The target is the terminase small subunit, with the sequence: MTKTKKQIKMEKLKRELRFLIDEDNEIEVEKVDRYLNLVSIFYDLDKSIKDKGVMVETVNANQTFLKENPAVTAKTKVNASLLKLDVFFDKKREEYEAKMAKSNEIDEEDFT

The starting binder is an antibody Fv, numbered sequentially along each chain: VH: EVQLVQSGAEVKKPGASVKVSCKASGYNVTYHPIHWVRQAPGQGLEWIGGIDPEDGDAIYRRKFQGRVTMTADTSTSTVYMELSSLRSEDTAVYYCARILPRSDSYWGQGTLVTVSS VL: DVQVTQSPSSLSASVGDRVTITCRSSQSLLSGNQFSYLSWYLHKPGKAPQLLIYEVSKRASGVPDRFSGSGSGTDFTLTISSLQPEDFATYYCMQQTIDSITFGQGTKVEIK

Predicted structure:
Amino acid sequence: MTKTKKQIKMEKLKRELRFLIDEDNEIEVEKVDRYLNLVSIFYDLDKSIKDKGVMVETVNANQTFLKENPAVTAKTKVNASLLKLDVFFDKKREEYEAKMAKSNEIDEEDFT
Amino acid sequence: EVQLVQSGAEVKKPGASVKVSCKASGYNVTYHPIHWVRQAPGQGLEWIGGIDPEDGDAIYRRKFQGRVTMTADTSTSTVYMELSSLRSEDTAVYYCARILPRSDSYWGQGTLVTVSS
Amino acid sequence: DVQVTQSPSSLSASVGDRVTITCRSSQSLLSGNQFSYLSWYLHKPGKAPQLLIYEVSKRASGVPDRFSGSGSGTDFTLTISSLQPEDFATYYCMQQTIDSITFGQGTKVEIK
Repeated sequence: MTKTKKQIKMEKLKRELRFLIDEDNEIEVEKVDRYLNLVSIFYDLDKSIKDKGVMVETVNANQTFLKENPAVTAKTKVNASLLKLDVFFDKKREEYEAKMAKSNEIDEEDFT
Repeated sequence: EVQLVQSGAEVKKPGASVKVSCKASGYNVTYHPIHWVRQAPGQGLEWIGGIDPEDGDAIYRRKFQGRVTMTADTSTSTVYMELSSLRSEDTAVYYCARILPRSDSYWGQGTLVTVSS
Repeated sequence: DVQVTQSPSSLSASVGDRVTITCRSSQSLLSGNQFSYLSWYLHKPGKAPQLLIYEVSKRASGVPDRFSGSGSGTDFTLTISSLQPEDFATYYCMQQTIDSITFGQGTKVEIK
């Protein structure tokens, strides 16, 4: 019934990304879907770190060691993948801005 | 070929609710949001809200917040708009539409809802 | 909230006339971090609205060359270069953000 903060963020992010792309282009839709999936994973890994800390106890051969929480490394890998997809969405934003600037230039030229 | 087919005309009393259906064909309904737009007699087009059928995320115009509910049944490729606490000024033709900012739009045939005292 | 105002509210014209309808938005299409898109619709009694122009100036599928759109910022224009008998209708501009759709109040084009 009540949406979580994560659900609200994810719904808004989906709307923003879909607003940038050609929704008739299935390749572009797939990039949005993959991006949203990775962001969801990123938040889950971030929650694991908040709950358990950056270091966790690990038992190996009847001994207890303090090791990095595996979520820390996984989070950095997920973030790297997100940054690669960000290039695609940044280009979409640049295309929109260029269209708005081109529209302005055409109108100004029409006045001369 | 994208088509949106709406349920038939309704006559309601003030204070009642109405639920209008919109069946999508020619594409997977989960791919794109569906919006609802109405036109009262002698008035212009008025956006009511929209729904993402994939996750049920709905956005309503503030004027309708609290009186409108949009839902989707993806198994039947159908979306619904329910408007409650009806008033005479809710008399209008209600349209469902697939509206995308950068592409063609597709509209249902319209559903006349008459609210009579 | 985005406000969209059309001018004129109505006009009378003859077949063959050049018709110009303007649309003014309270919010620019490129305002801060928000993207929005502007479209033009035709609406006849008893029929569903018909998309004419999207992204300010792009004609929708099947729309004749006599329809053109232009503008930038907050000011936009729909032009019908040579009015035909089927063009007597009410015209709406529409601005879409990620959260909302706003129609202008409409411009009724009537036969003189």

All structures and changes in binding described here are computational predictions, not measurements.

The first round introduces VH Y31R into CDR-H1 and gives an improved predicted affinity. The tyrosine engages the target only through a backbone hydrogen bond to R18. Arginine keeps that bond and adds salt bridges to target E26 and D33. Pairing a long, positive side chain with these carboxylates appears to outweigh its closeness to the like charge of R18. The variant becomes the parent sequence, on which further mutations are made.

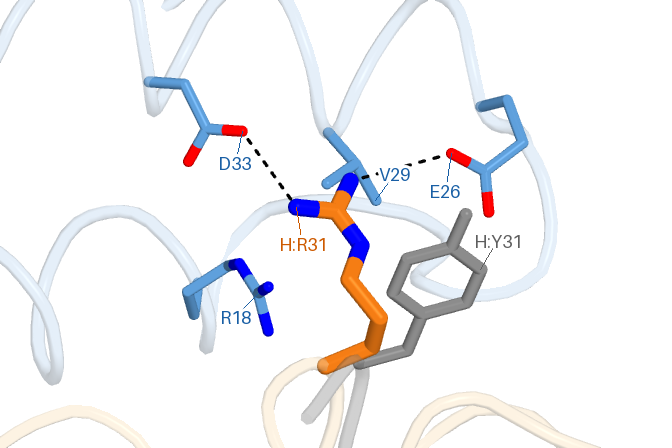
VH Y31R beside target R18, E26, V29 and D33, with the old side chain in gray, the new one in orange and target residues in blue. Each close-up shows one of several predicted models, with close polar atoms joined by dashes; the text goes by what most predictions agree on, which may be fewer bonds.

Assuming the binder acquires VL L29T in CDR-L1, the complex is predicted to be about as stable as before. Leucine rests against target M100 and makes a backbone hydrogen bond to Y96, whereas threonine has no lasting contact. Neighboring VL L30 also loses its hold on target Y96 and E97. These contacts seem to contribute little, and the parent sequence is unchanged.

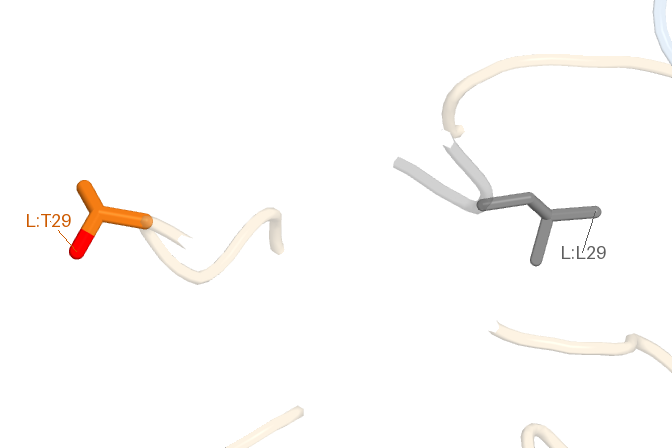
VL L29T, with the old binder laid onto the new pose and no target residue near enough to draw.

Under VL E55D in CDR-L2, the computed affinity hardly moves. Aspartate is one methylene shorter than glutamate but still forms the salt bridge to target K99, which suggests that the flexible lysine can meet either acid. The mutation is not carried forward.

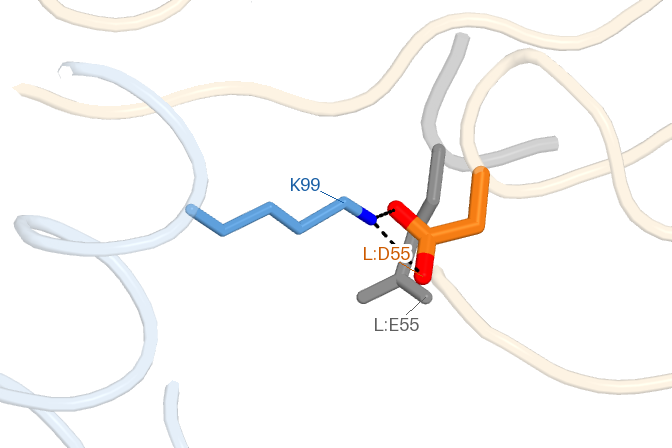
VL E55D beside target K99.

Given VL F35A in CDR-L1, the variant is expected to roughly equal the parent sequence in binding. Phenylalanine covers a hydrophobic patch formed by target F19, L20 and Y96, while alanine reaches only Y96. New contacts elsewhere may compensate, as VL I98 engages target K12 and R15 and VL L30 meets target A101. The parent sequence keeps phenylalanine.

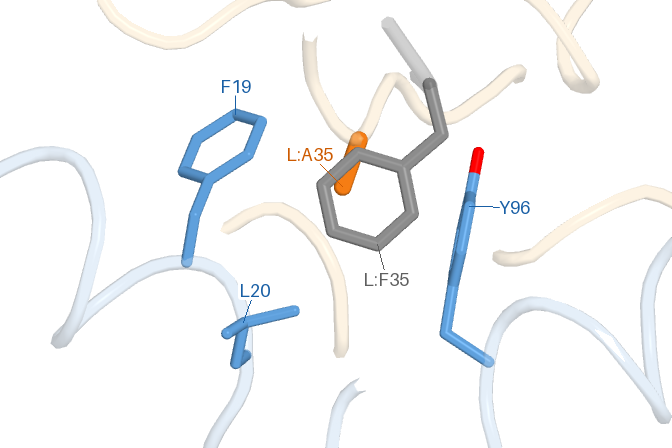
VL F35A with target F19, L20 and Y96.

Introduced into CDR-L2, VL K58N leaves the predicted affinity essentially conserved. The binder's lysine lies near the like charge of target K99, and asparagine replaces that pairing with a hydrogen bond. The exchange looks favorable, but polar interactions at a protein surface compete with water and may yield little net energy. It is not adopted.

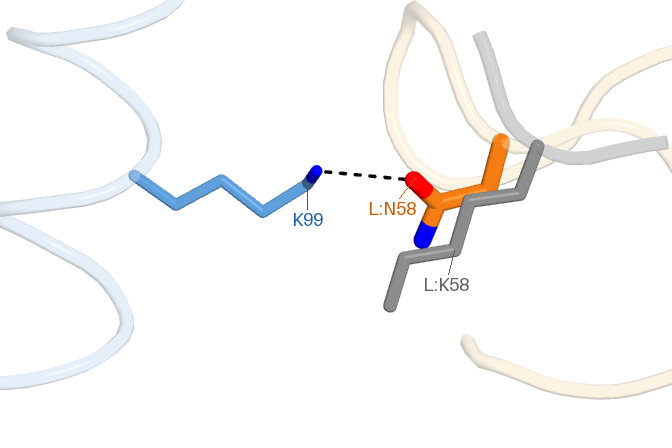
VL K58N beside target K99.

If the binder acquires VL S36P in CDR-L1, the modelled complex is less stable. Serine and proline both make a backbone hydrogen bond to target Y96. VL L30 and VL G71 lose contacts, but the same losses accompany VL F35A without penalty, so they do not explain the result. Proline's restricted backbone may suit the loop poorly, and the mutation is set aside.

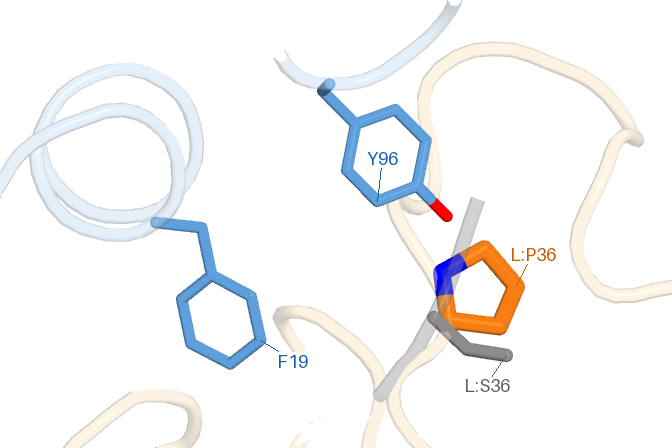
VL S36P with target F19 and Y96.

Under the combination of VH H32Y, VL F35L and VL I98P, the predicted affinity moves upward. In CDR-H1, tyrosine preserves histidine's contact with target E23 and adds a hydrogen bond to D24. VL L35 covers target F19, L20 and Y96 as phenylalanine does, and also touches R93. In CDR-L3, where isoleucine meets only target E16, proline lies against R15, E16 and F19.

Closer nonpolar packing around target F19 and the added polar bond are both plausible contributors, but this round cannot divide the credit. All three mutations enter the parent sequence.

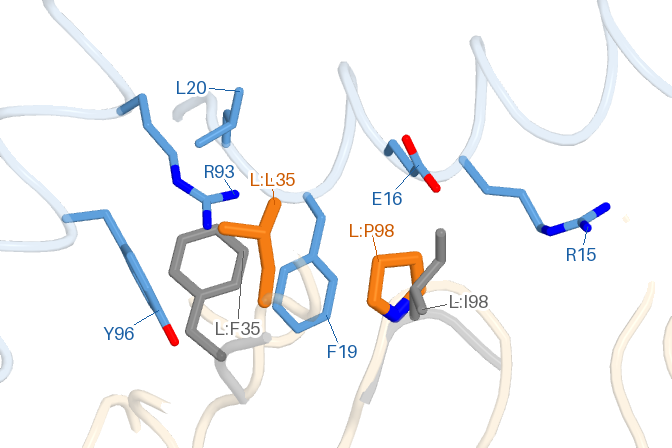
VL F35L and VL I98P among target R15, E16, F19, L20, R93 and Y96.

Given VH R102Y, VL N33S and VL L35V, the variant is expected to fall far short of the parent sequence in binding. The CDR-H3 arginine hydrogen-bonds to the backbone of target L20 and I21 and leans on I21, whereas tyrosine only rests against E23. In CDR-L1, serine gives up asparagine's backbone hydrogen bond to target R93, and the shorter valine no longer reaches F19 or R93. Loosening both chains at once may account for the large drop. None of the mutations is kept.

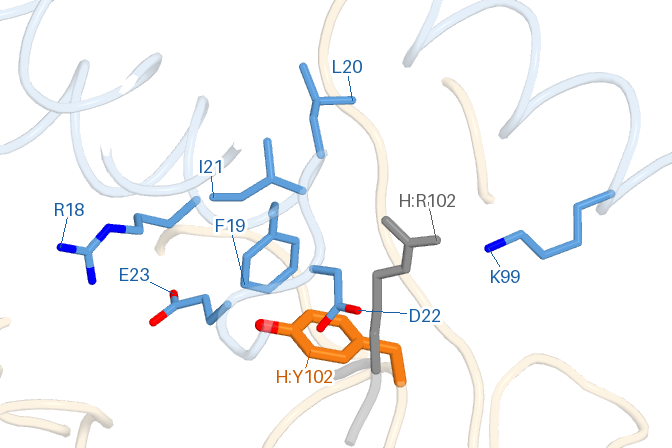
VH R102Y beside the target stretch from R18 to E23 and target K99.

Introduced together, VH R31Y, VH D52Q and VL D99Y give a predicted affinity that is severely compromised. Each removes a charge that has a partner. VH 31 loses its salt bridge to target E26, along with contacts to E23 and V29, and VH 52 in CDR-H2 loses its bridge to target K14. At VL 99 in CDR-L3, bridges to target K12 and R15 give way to packing and a hydrogen bond to E16. Neutral contacts apparently cannot replace this set of ion pairs, and the parent sequence stands.

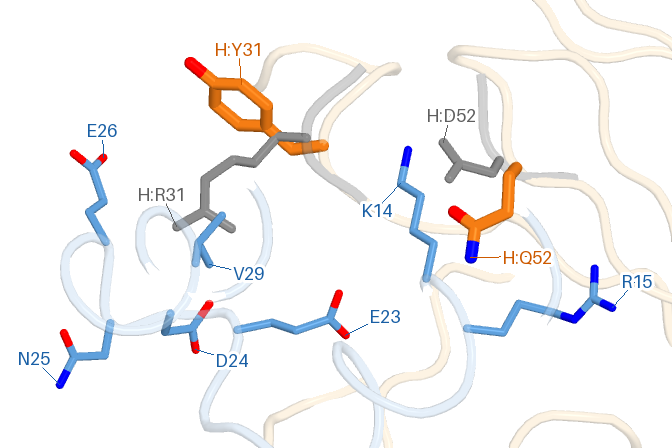
VH R31Y and VH D52Q with target residues including K14, E23, E26 and V29.

Assuming the binder acquires VL S36F, the complex is predicted to be more stable. The backbone hydrogen bond to target Y96 persists, the ring gains no steady target contact, and nearby VL L29 and L30 actually lose contacts. The interface therefore offers no direct explanation. Phenylalanine may support a favorable shape of CDR-L1 from within the binder. The mutation joins the parent sequence.

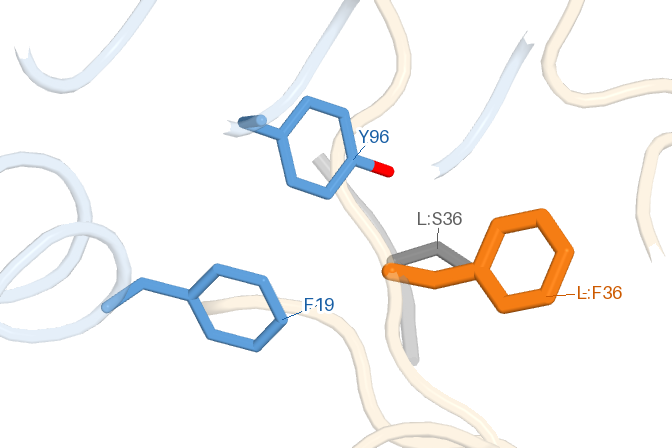
VL S36F with target F19 and Y96.

Under VH D52P, VL L35G and VL Y37L, the computed affinity moves downward. Proline cannot form the salt bridge to target K14, and VH E54 loses its own bridge to that lysine. Glycine merely grazes the hydrophobic patch that leucine covers. At VL 37 in CDR-L1, leucine retains target F19 and Y96 but lacks tyrosine's reach to K99 and M100. Either the lost charge pairing or the thinner packing could be responsible, and the set is dropped.

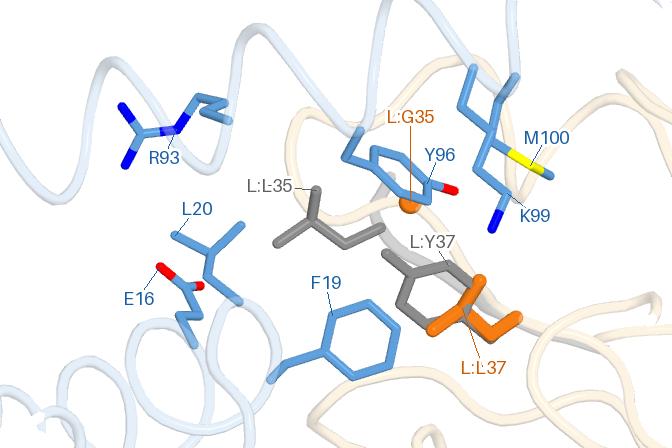
VL Y37L and VL L35G with target residues including F19, L20, Y96, K99 and M100.

Given VL L29W, VL L35E and VL D99Q, the variant is expected to bind less well than the parent sequence. Tryptophan extends leucine's contact with target M100 to Y96, E97 and A101. Glutamate, however, loses target L20 and R93 and places a charge against F19 and Y96, while glutamine reduces the salt bridge with target R15 to a hydrogen bond. The cost of shielding a carboxylate from water and removing an ion pair may exceed any gain from the larger ring. The parent sequence is retained.

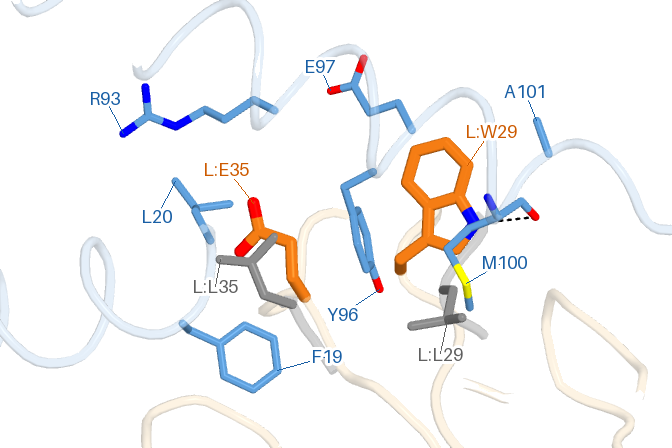
VL L35E and VL L29W among target F19, L20, R93, Y96, E97, M100 and A101.

Introduced alone, VL F36T lowers the predicted affinity. Threonine makes the same backbone hydrogen bond to target Y96 as serine, proline and phenylalanine, so that bond cannot distinguish them. The result is consistent with an indirect benefit from the aromatic side chain, and phenylalanine stays.

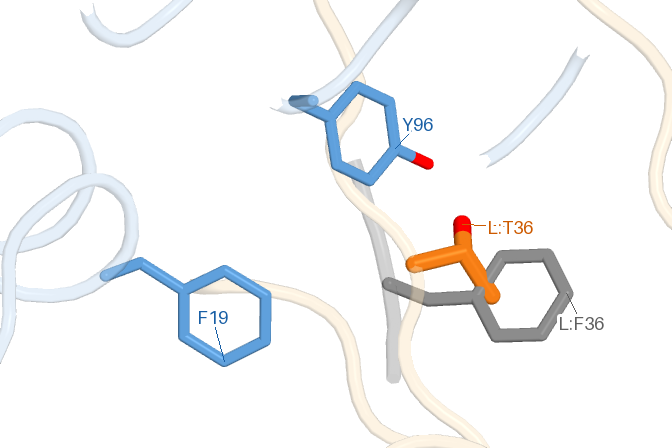
VL F36T with target F19 and Y96.

If the binder acquires VL L35F, VL E55L and VL T97F, the modelled complex is less stable. Phenylalanine at VL 35 keeps leucine's partners and adds target E97, while VL 97 in CDR-L3 only brushes target F19 with either side chain. The clearest loss is at VL 55, where leucine forfeits the salt bridge, backbone hydrogen bond and packing with target K99. That is a likely cause, although it is not isolated here. The mutations are not retained.

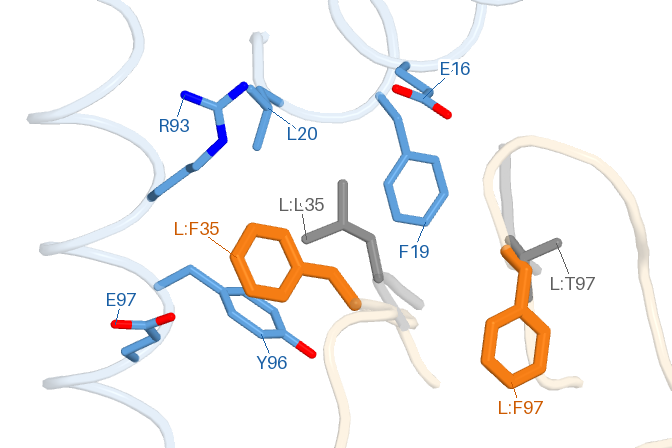
VL L35F and VL T97F among target E16, F19, L20, R93, Y96 and E97.

Under VH Y32H, VH D52T and VH P53L, the predicted affinity stays about level. Histidine remains against target E23 and trades the hydrogen bond to D24 for one to R18. Threonine loses the salt bridge to target K14, and VH 53 in CDR-H2 has no stable target contact before or after. The bridge from VH D52 may be dispensable while VH E54 still pairs with that lysine, or a regained bridge from VH R31 to target D33 may offset it. The parent sequence does not change.

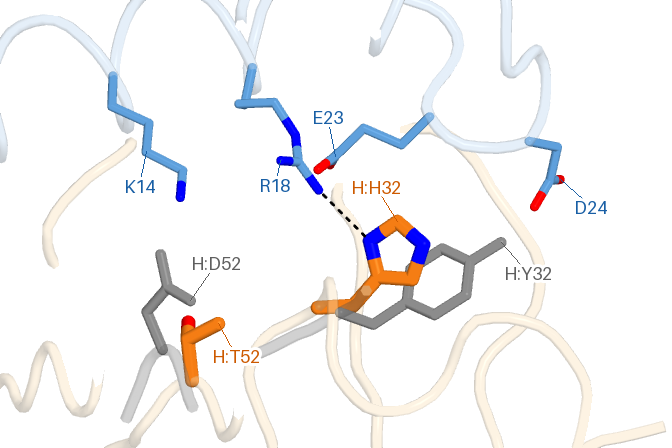
VH Y32H and VH D52T with target K14, R18, E23 and D24.

Given VH P33D, VH S103R and VL P98I, the variant is expected to bind far more weakly than the parent sequence. In CDR-H1, aspartate forms a salt bridge to target R18 where proline has no steady contact. In CDR-H3, arginine replaces serine's hydrogen bond to target D24 with bridges to D22 and D24. Isoleucine at VL 98 keeps target E16 and F19 but loses R15, and some packing on target V29 and M100 disappears elsewhere.

These contacts do not readily explain so large a fall. Removing two prolines may loosen their loops, and the new charges may cost more to desolvate than they return. The set is discarded.

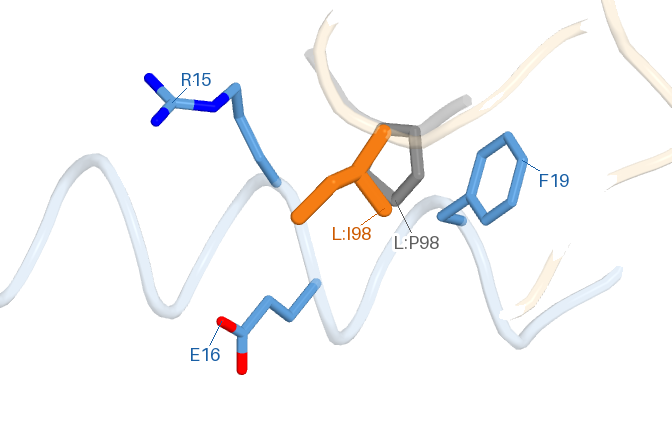
VL P98I with target R15, E16 and F19.

Introduced into the binder, VL L35H gives a compromised predicted affinity. Histidine touches target F19 and Y96 but loses leucine's contacts with L20 and R93. Since alanine is tolerated here in an earlier parent sequence, reduced contact is probably not the whole reason, and a polar ring may be unwelcome on this hydrophobic patch. Leucine remains.

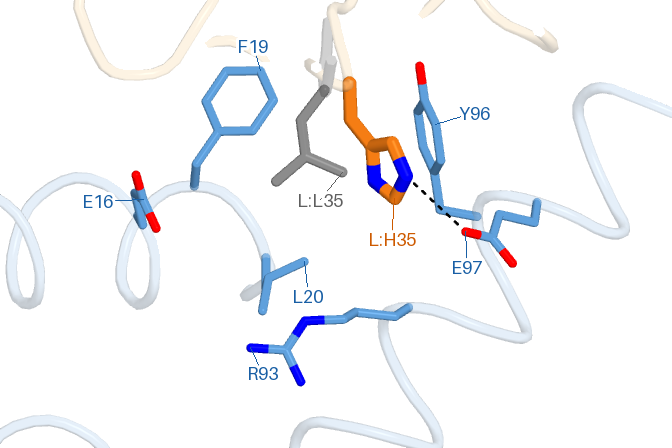
VL L35H among target E16, F19, L20, R93, Y96 and E97.

The best design of the series carries VH Y31R and H32Y with VL F35L, S36F and I98P, and is predicted to bind far better than the starting Fv, through a confidently modelled interface. Its sequence is: VH: EVQLVQSGAEVKKPGASVKVSCKASGYNVTRYPIHWVRQAPGQGLEWIGGIDPEDGDAIYRRKFQGRVTMTADTSTSTVYMELSSLRSEDTAVYYCARILPRSDSYWGQGTLVTVSS VL: DVQVTQSPSSLSASVGDRVTITCRSSQSLLSGNQLFYLSWYLHKPGKAPQLLIYEVSKRASGVPDRFSGSGSGTDFTLTISSLQPEDFATYYCMQQTPDSITFGQGTKVEIK

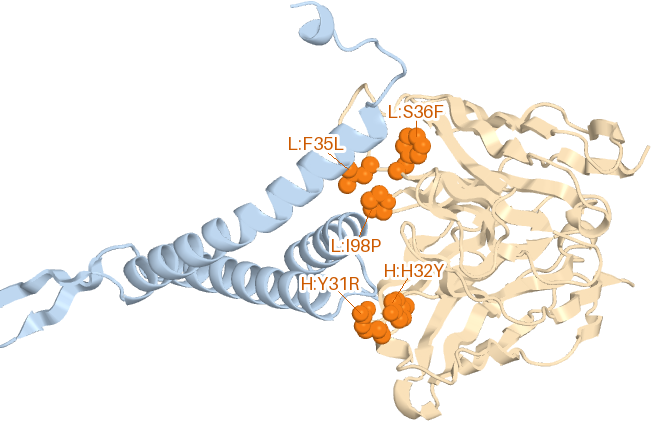
The whole final complex, with the target in pale blue, the binder in pale orange and side chains that differ from the start as orange spheres.

Against this target, the predictions favor nonpolar packing on F19, L20 and Y96, flanked by complementary charges. VL L35, Y37 and P98, together with VH P101, supply the packing. VL 35 accepts nonpolar side chains of different sizes but fares worse with histidine. Phenylalanine is the best residue tried at VL 36, apparently for an indirect reason.

Around that patch, the clearest preference is for arginine at VH 31, facing the acidic surface at target E26. Rounds with several mutations suggest, less directly, keeping an acid at VL 55 for target K99, an acid at VL 99 for target R15, and arginine at VH 102 for the backbone of target L20 and I21. They also point to retaining at least one CDR-H2 acid near target K14.

The predictions disfavor polar groups on the hydrophobic patch, proline or threonine at VL 36, and the removal of several ion pairs at once, and they suggest caution in replacing the prolines at VH 33 and VL 98. An added salt bridge or a broader contact does not by itself ensure better predicted binding.